Scientist: The target is an odorant binding protein from Liriomyza, with this sequence: MKFITFLLCAGAALAFVQCQDMPEKMKAIKEACQVESRASEDDIKAIAQGMPATSREGKCYHACFMKKLEVLSESGKLDAVKTKAFVSTLSQGNDLTTFMDIIDNCAPIEVEANHCEAASQYADCFTTMAKDKGVKLPRL

The starting minibinder is: SPEAEEEARLLRALIEIFKEMYRQLQEMLKEHKKEQEEEPDELNEMFIQMVKRAIRKVAKAIEALQEELEEVENQ

Structure prediction before any mutation:
């Protein structure tokens, strides 16, 4: 078997396994963060539709989710390496290159000590840069 | 040759394994797209994109395996 064929098979098998495990993991994170933040169903629906979080509880729900995915560190700073790894599971090609650039530009911004506000500030940075670059963010 | 026949048998087995992965991913995609139409959800949309990416990777792997099988069978 050619080496390139082996790499394609290994990558496909890994992607398949990730799809088997991810739904249960994401459901558990959603449930835990809903309880932790006390976000209303209306807040969660708005975020699911790609709208910015406006309530304190909605912002905290988003921050909790980002922490559970390890995108936001326990210190409240964006983890650029882990965020890039996560986005790589969702995108490819020119969009992926653009998302990598957005993460590099947004990770060093100054954010508030309150993690709920920090998460909102990172989300605003991502949204602004995605609009400027003409790409759609994964709805997260 | 016996070596070529063994390689062809292994390639066919791998192709069947990856075709089963493809079928399962297509069923996952169908189910979650239906759920997304009924009740849009941020997590469900993310999962749909993951499944679409996995389908493309599995399809490319099947194509590569089929090309190798053809080369082996034509030697």
């Amino acid at each position: 078997m050619k080496f390139i064929t082996f790499l394609l098979c290994a990558g496909a098998a890994l992607a398949f396994v990730q799809c088997q495990d991810m739904p249960e993991k994401m459901k558990a994170i959603k449930e835990a963060c809903q309880v932790e933040s006390r976000a209303s169903e209306d807040d969660i629906k708005a975020i699911a539709q790609g709208m910015p979080a406006t309530s304190r509880e909605g912002k905290c729900y988003h921050a909790c989710f980002m922490k559970k995915l390890e995108v936001l560190s326990e210190s409240g700073k964006l983890d650029a390496v882990k965020t890039k790894a996560f986005v790589s599971t969702l995108s490819q090609g020119n969009d992926l290159t653009t998302f990598m650039d957005i993460i590099d530009n947004c990770a060093p911004i100054e954010v508030e000590a309150n993690h709920c506000e920090a998460a909102s500030q990172y989300a605003d940075c991502f949204t602004t840069m995605a609009k400027d670059k003409g790409v759609k963010l994964p709805r997260l | 040759s016996p070596e070529a026949e063994e390689e062809a048998r292994l390639l066919r087995a791998l192709i069947e394994i990856f075709k089963e992965m493809y079928r399962q991913l297509q069923e996952m995609l169908k189910e979650h797209k239906k759920e997304q139409e009924e009740e849009p959800d941020e997590l469900n949309e993310m999962f749909i994109q993951m499944v679409k990416r996995a389908i493309r990777k599995v399809a490319k792997a099947i194509e590569a395996l089929q090309e190798e099988l053809e080369e082996v069978e034509n030697q």

All structures and binding outcomes here are computational predictions, not measurements.

The first step makes F47M and R53N in the binder's second helix. Phe47 rests on target Cys19 and Pro23, while Arg53 contacts target Thr89 and hydrogen-bonds to the Ser88 backbone. What happens?

Colleague: The pair is predicted to bind better and becomes the reference, the design that later steps build on and are compared with. Met47 lies against target Met22 and Pro23, and Asn53 bonds to the backbones of both Ser88 and Thr89. A flexible methionine and a short amide may fit more closely, though neither can be credited alone.

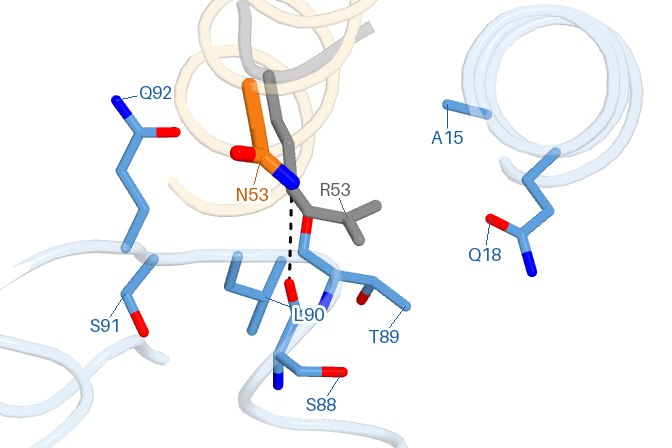
R53N near target Ser88, Thr89 and Leu90, with the old side chain gray, the new one orange and target residues blue. These views use one predicted model apiece and draw its polar contacts as dashes; the text goes by what most predictions agree on, which may be fewer bonds.

Scientist: What about E42N, early in that helix? Glu42 touches target Ala48 and Gln49, shares a backbone hydrogen bond with Ala48, and forms a salt bridge with Arg139.

Colleague: The modelled interface improves greatly, making this the reference. Asn42 keeps the Ala48 bond, meets target Pro138 and trades the salt bridge for a hydrogen bond to the Arg139 backbone. Binder Met46 also reaches Pro138. The shorter, neutral side chain probably lets this target loop settle closer.

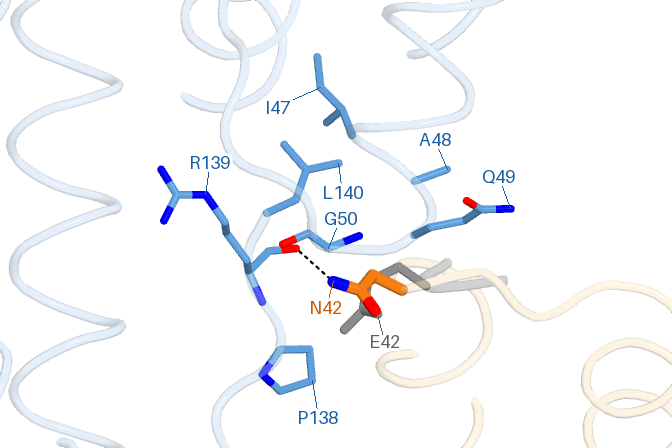
E42N beside target Ala48, Pro138 and Arg139.

Scientist: In the same helix, Glu45 only grazes target Pro138. How does E45L fare?

Colleague: Predicted binding is about the same, so the reference stays. Leu45 sits against Pro138, but binder Asn42 loses its packing against target Ala48, and binder Glu7 its bond to the target Met1 backbone. Gains and losses may cancel.

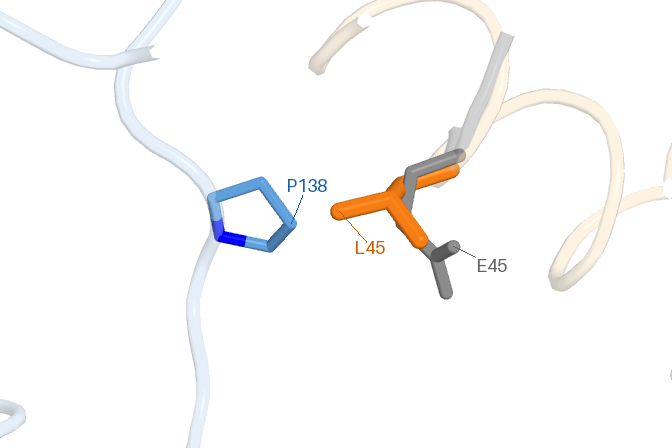
E45L with target Pro138.

Scientist: Next come E7D and M50L. Glu7, in the first helix, has that bond to Met1. Met50, in the second, nestles among target Cys19, Met22, Thr89 and Leu90.

Colleague: This design is predicted to bind far worse and is dropped. Asp7 has no lasting target contact. Leu50 keeps the same neighbours, but binder Asn53 loses target Ser88 and Leu90, and binder Met46 loses Pro138. Branched leucine may fit less well than methionine. The Glu7 bond also vanished harmlessly with E45L, which points toward position 50 without isolating it.

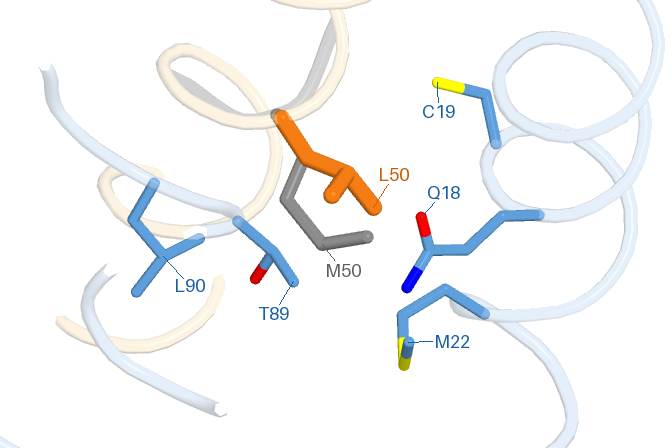
M50L among target Cys19, Met22, Thr89 and Leu90.

Scientist: Binder Leu43 leans on target Lys30 and Phe65. What does L43E do?

Colleague: The modelled interface deteriorates, and leucine stays. Glu43 keeps both neighbours and forms a salt bridge with Lys30, but binder Asn42 loses packing against target Ala48, and binder Met46 against Leu140. Shielding a charge from water beside Phe65 probably costs more than the bridge returns.

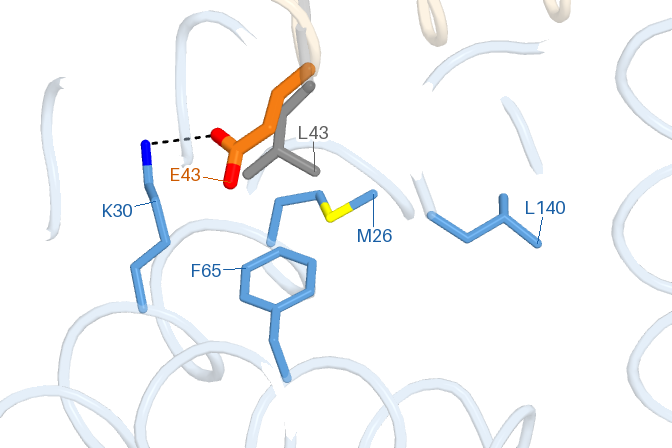
L43E near target Lys30, Phe65 and Leu140.

Scientist: And L25F with E45R? Leu25, in the first helix, contacts target Phe16 and Cys19, while Glu45 skims Pro138.

Colleague: Together they are predicted to be very damaging, so neither is kept. Phe25 has the same partners, and Arg45 merely brushes target Lys136. Binder Asn42 loses its bond to target Arg139, and binder Leu43 loses Lys30. The ring could crowd the helices, or arginine could repel the target's positively charged loop; this step cannot separate the two.

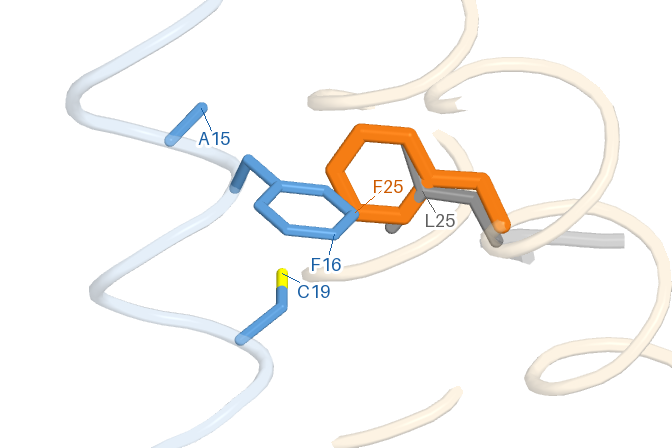
L25F beside target Ala15, Phe16 and Cys19.

Scientist: P40N falls in the loop between the binder's helices, where Pro40 hardly reaches target Gln49. Does it matter?

Colleague: It is predicted to be tolerated, with no gain, and the reference stands. Asn40 makes only glancing contact with target Ala48 and Gln49, so the position seems peripheral.

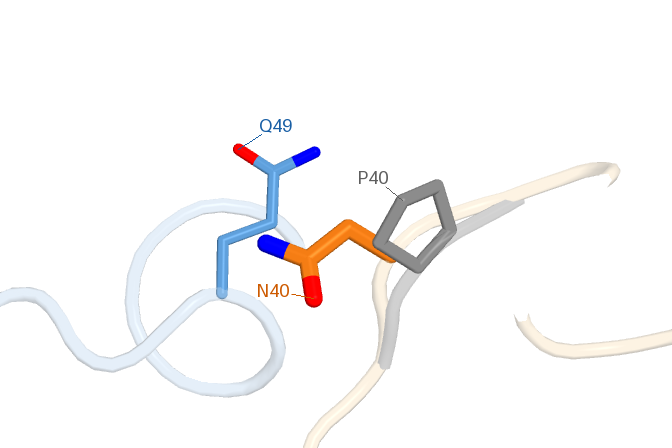
P40N near target Gln49.

Scientist: The binder's own Gln49, in its second helix, lightly touches target Thr89 and Leu90. What comes of Q49M?

Colleague: The substitution is predicted to be advantageous and joins the reference. Met49 packs against target Leu90, Phe99 and Pro138, and binder Gln24 gains a hydrogen bond to target Gln20. A nonpolar chain of similar length likely covers a hydrophobic patch that the amide left unused.

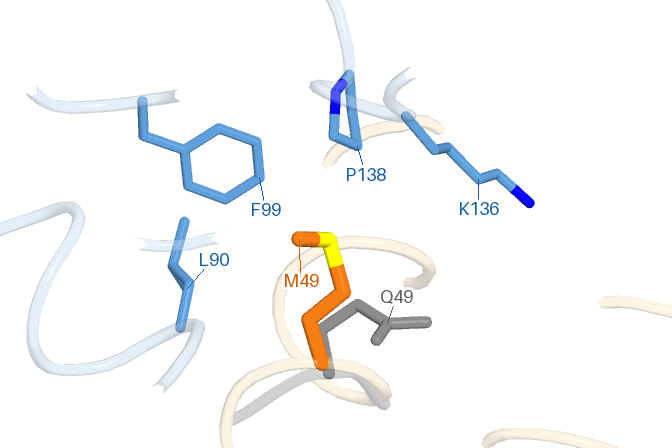
Q49M with target Leu90, Phe99 and Pro138.

Scientist: Then K52R, further along that helix. Lys52 makes no consistent contact with the target.

Colleague: Predicted binding is essentially unchanged, as is the reference. Arg52 finds no partner either, and keeping the same charge away from the interface presumably alters little.

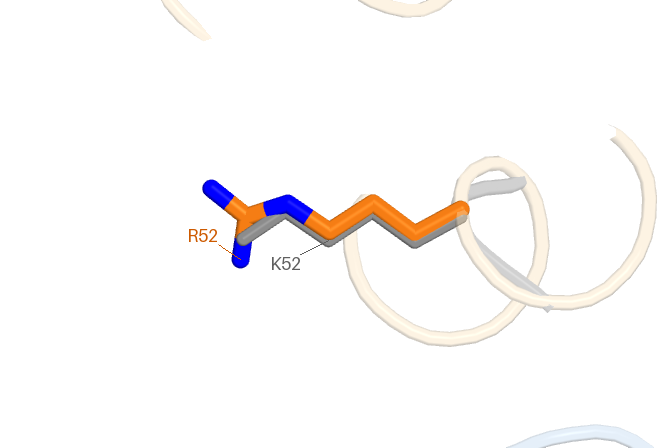
K52R, with no target residue close enough to be drawn.

Scientist: E39K reverses a charge in the binder's loop, where Glu39 just brushes target Lys45. What follows?

Colleague: The modelled interface holds level, and Glu39 stays. Lys39 has no stable target contact, suggesting that the original charge pairing was too distant to matter much.

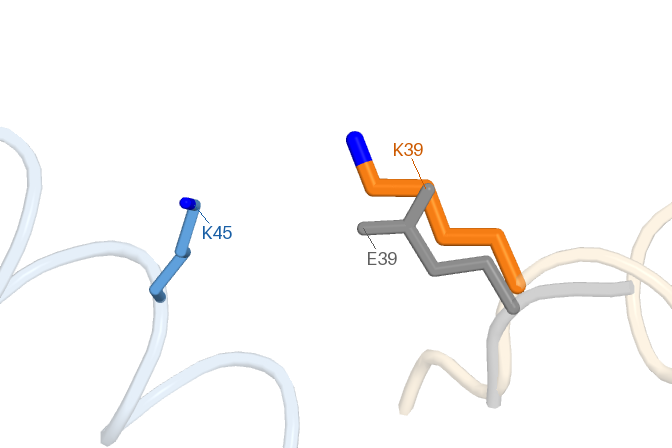
E39K near target Lys45.

Scientist: Consider L65W and E68N, late in the second helix. Leu65 lies on target Thr5 and Cys9. Glu68 contacts target Met1, Lys2 and Thr5, hydrogen-bonding to Thr5 and the Lys2 backbone.

Colleague: The pair is predicted to bind worse and is set aside. Trp65 retains only Cys9, while Asn68 scarcely reaches its former partners and loses the hydrogen bonds. Tryptophan may be too bulky, asparagine too short, or both.

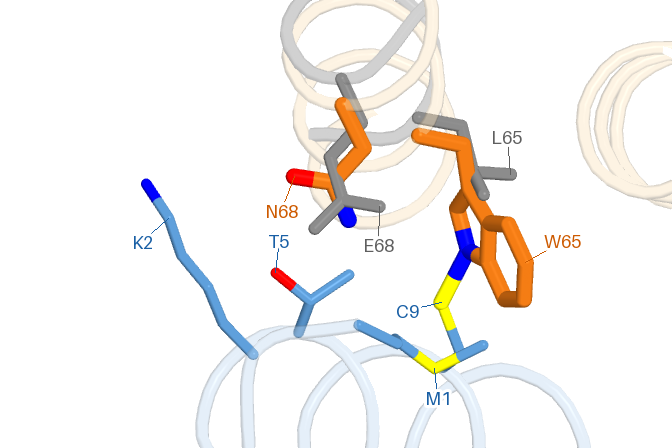
L65W and E68N alongside target Met1, Lys2, Thr5 and Cys9.

Scientist: In the first helix, Met21 rests against target Ala13 and Phe16. How about M21F?

Colleague: No real change in binding is predicted, so methionine remains. Phe21 touches the same residues, and this surface apparently accepts either hydrophobic shape.

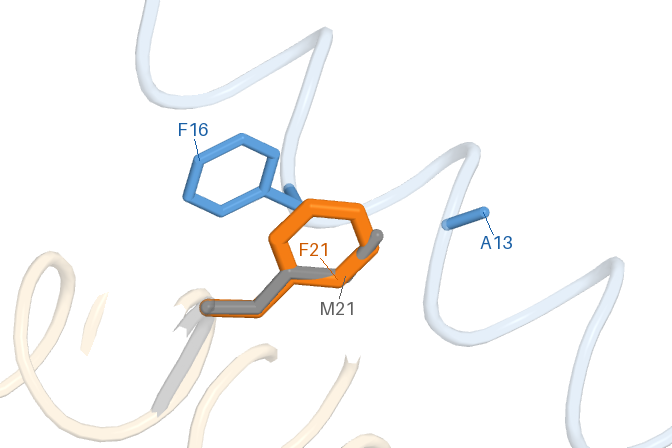
M21F beside target Ala13 and Phe16.

Scientist: L14Y and R56Y put a tyrosine in each helix. Leu14 grazes target Met1, and Arg56 skims target Leu90 and Gln92.

Colleague: They are predicted to be neutral together and are not carried forward. Tyr14 settles on Met1 and Tyr56 on Gln92, but binder Gln24 loses its bond to target Gln20, and binder Lys60 loses target Leu8. Those losses may offset the added packing at the edges.

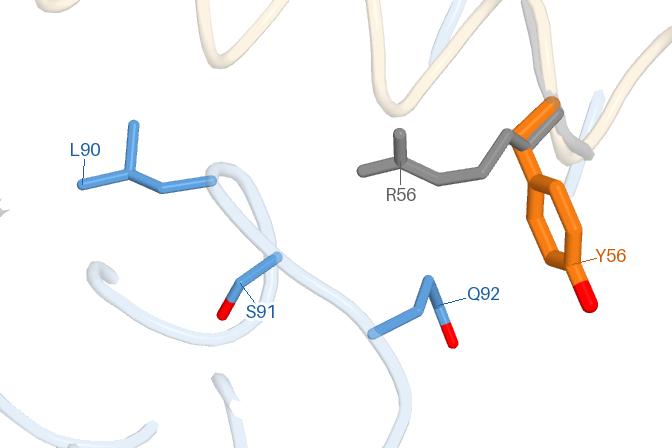
R56Y near target Leu90, Ser91 and Gln92.

Scientist: Near the binder's C-terminus, Glu71 forms a salt bridge with target Lys2. What is the effect of E71Y?

Colleague: The modelled interface neither improves nor deteriorates, and the reference stands. Tyr71 makes no sustained target contact, so the bridge was probably worth little, as is common for charge pairs exposed to water.

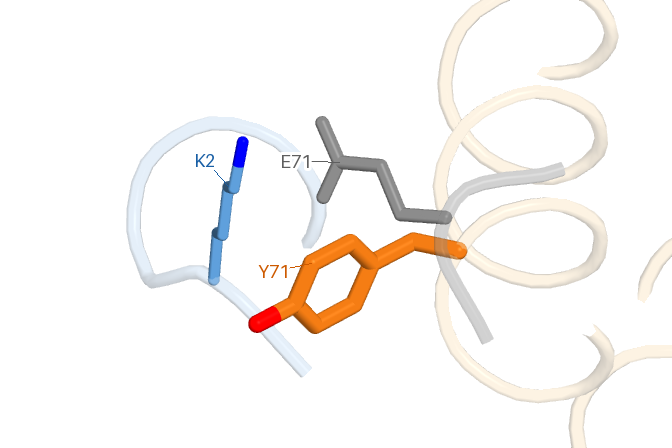
E71Y with target Lys2.

Scientist: What about L43Y? Binder Leu43 now contacts target Lys30, Phe65 and Leu140.

Colleague: Tyrosine is predicted to be tolerated, without displacing the reference. It keeps Lys30 and Phe65 and reaches target Ala48 in place of Leu140. Taken with L43E, this suggests the site has room for a ring but prefers a largely nonpolar side chain to a negative charge.

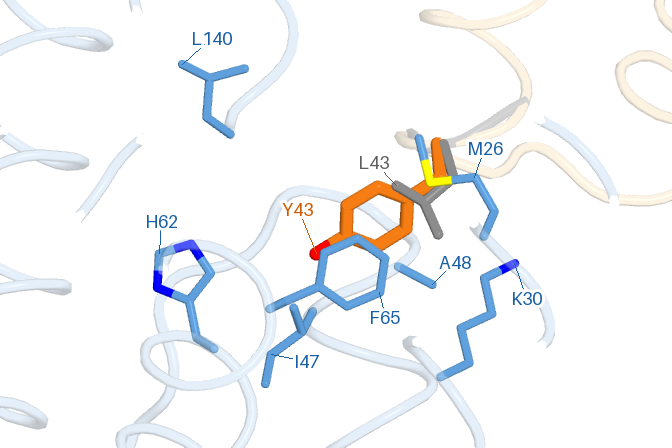
L43Y among target Lys30, Ala48, Phe65 and Leu140.

Scientist: And L14S, where binder Leu14 has only that faint contact with target Met1?

Colleague: Predicted binding hardly moves, and leucine is retained. Ser14 has no regular target contact. With tyrosine also accepted in the earlier pair, this position appears to contribute little to the interface.

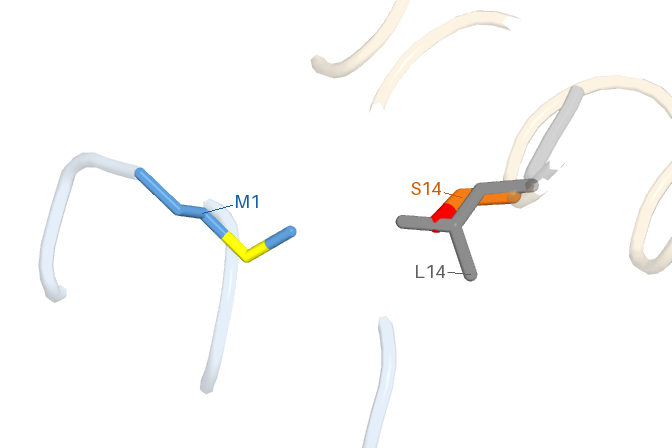
L14S near target Met1.

Scientist: Take M46F with N53R, in the second helix. Met46 sits among target Phe86, Leu90, Pro138 and Leu140. Asn53 contacts target Thr89, Leu90 and Ser91, and bonds to the Ser88 and Thr89 backbones.

Colleague: The combination is predicted to bind about as well as the reference and is not adopted. Phe46 keeps the same partners, and Arg53 bonds to the backbones of Ser88 and Ser91. The hydrophobic packing and backbone bonding both survive, which may explain the tie, though opposing effects could be hidden.

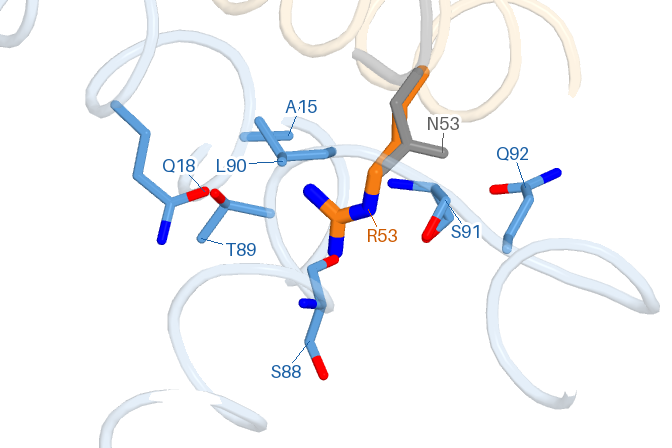
N53R beside target Ser88, Thr89, Leu90 and Ser91.

Scientist: Which design comes out best overall?

Colleague: The one carrying E42N, F47M, Q49M and R53N, which is predicted to bind far better than the start. Its sequence is: SPEAEEEARLLRALIEIFKEMYRQLQEMLKEHKKEQEEEPDNLNEMMIMMVKNAIRKVAKAIEALQEELEEVENQ

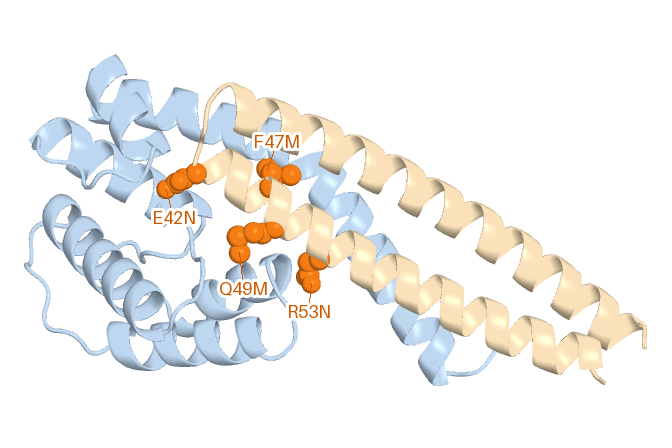
The final complex, with the target pale blue, the binder pale orange and side chains that differ from the start as orange spheres.

Scientist: So what does this target want from a binder?

Colleague: The predictions favor a hydrophobic face on the second helix. Binder Leu43, Met46 and Met49 cover target Phe65, Phe86, Leu90, Phe99, Pro138 and Leu140, while Met47 and Met50 meet the region of target Cys19, Met22 and Pro23. Methionine at 49 helps on its own, and rings are tolerated at 43 and, within a pair, at 46.

Beside that face, they favor side chains that hydrogen-bond to the target's backbone. The clearest case is binder Asn42, reaching target Arg139. At position 53, asparagine or arginine can bond to target Ser88.

Along the target's N-terminal helix, the modelled interface uses hydrophobic binder residues Phe18, Met21, Leu25 and Leu65, with Glu68 long enough to bond to target Lys2 and Thr5. Peripheral binder positions 14, 39, 40, 52 and 71 accept the substitutions tried without a predicted gain.

The predictions argue against a negative charge at 43 and against the pairs E7D with M50L, L25F with E45R, and L65W with E68N. Salt bridges are a poor guide here, since the one added at 43 accompanies worse predicted binding and the one removed at 71 is hardly missed. Close nonpolar packing and backbone hydrogen bonds appear to count for more.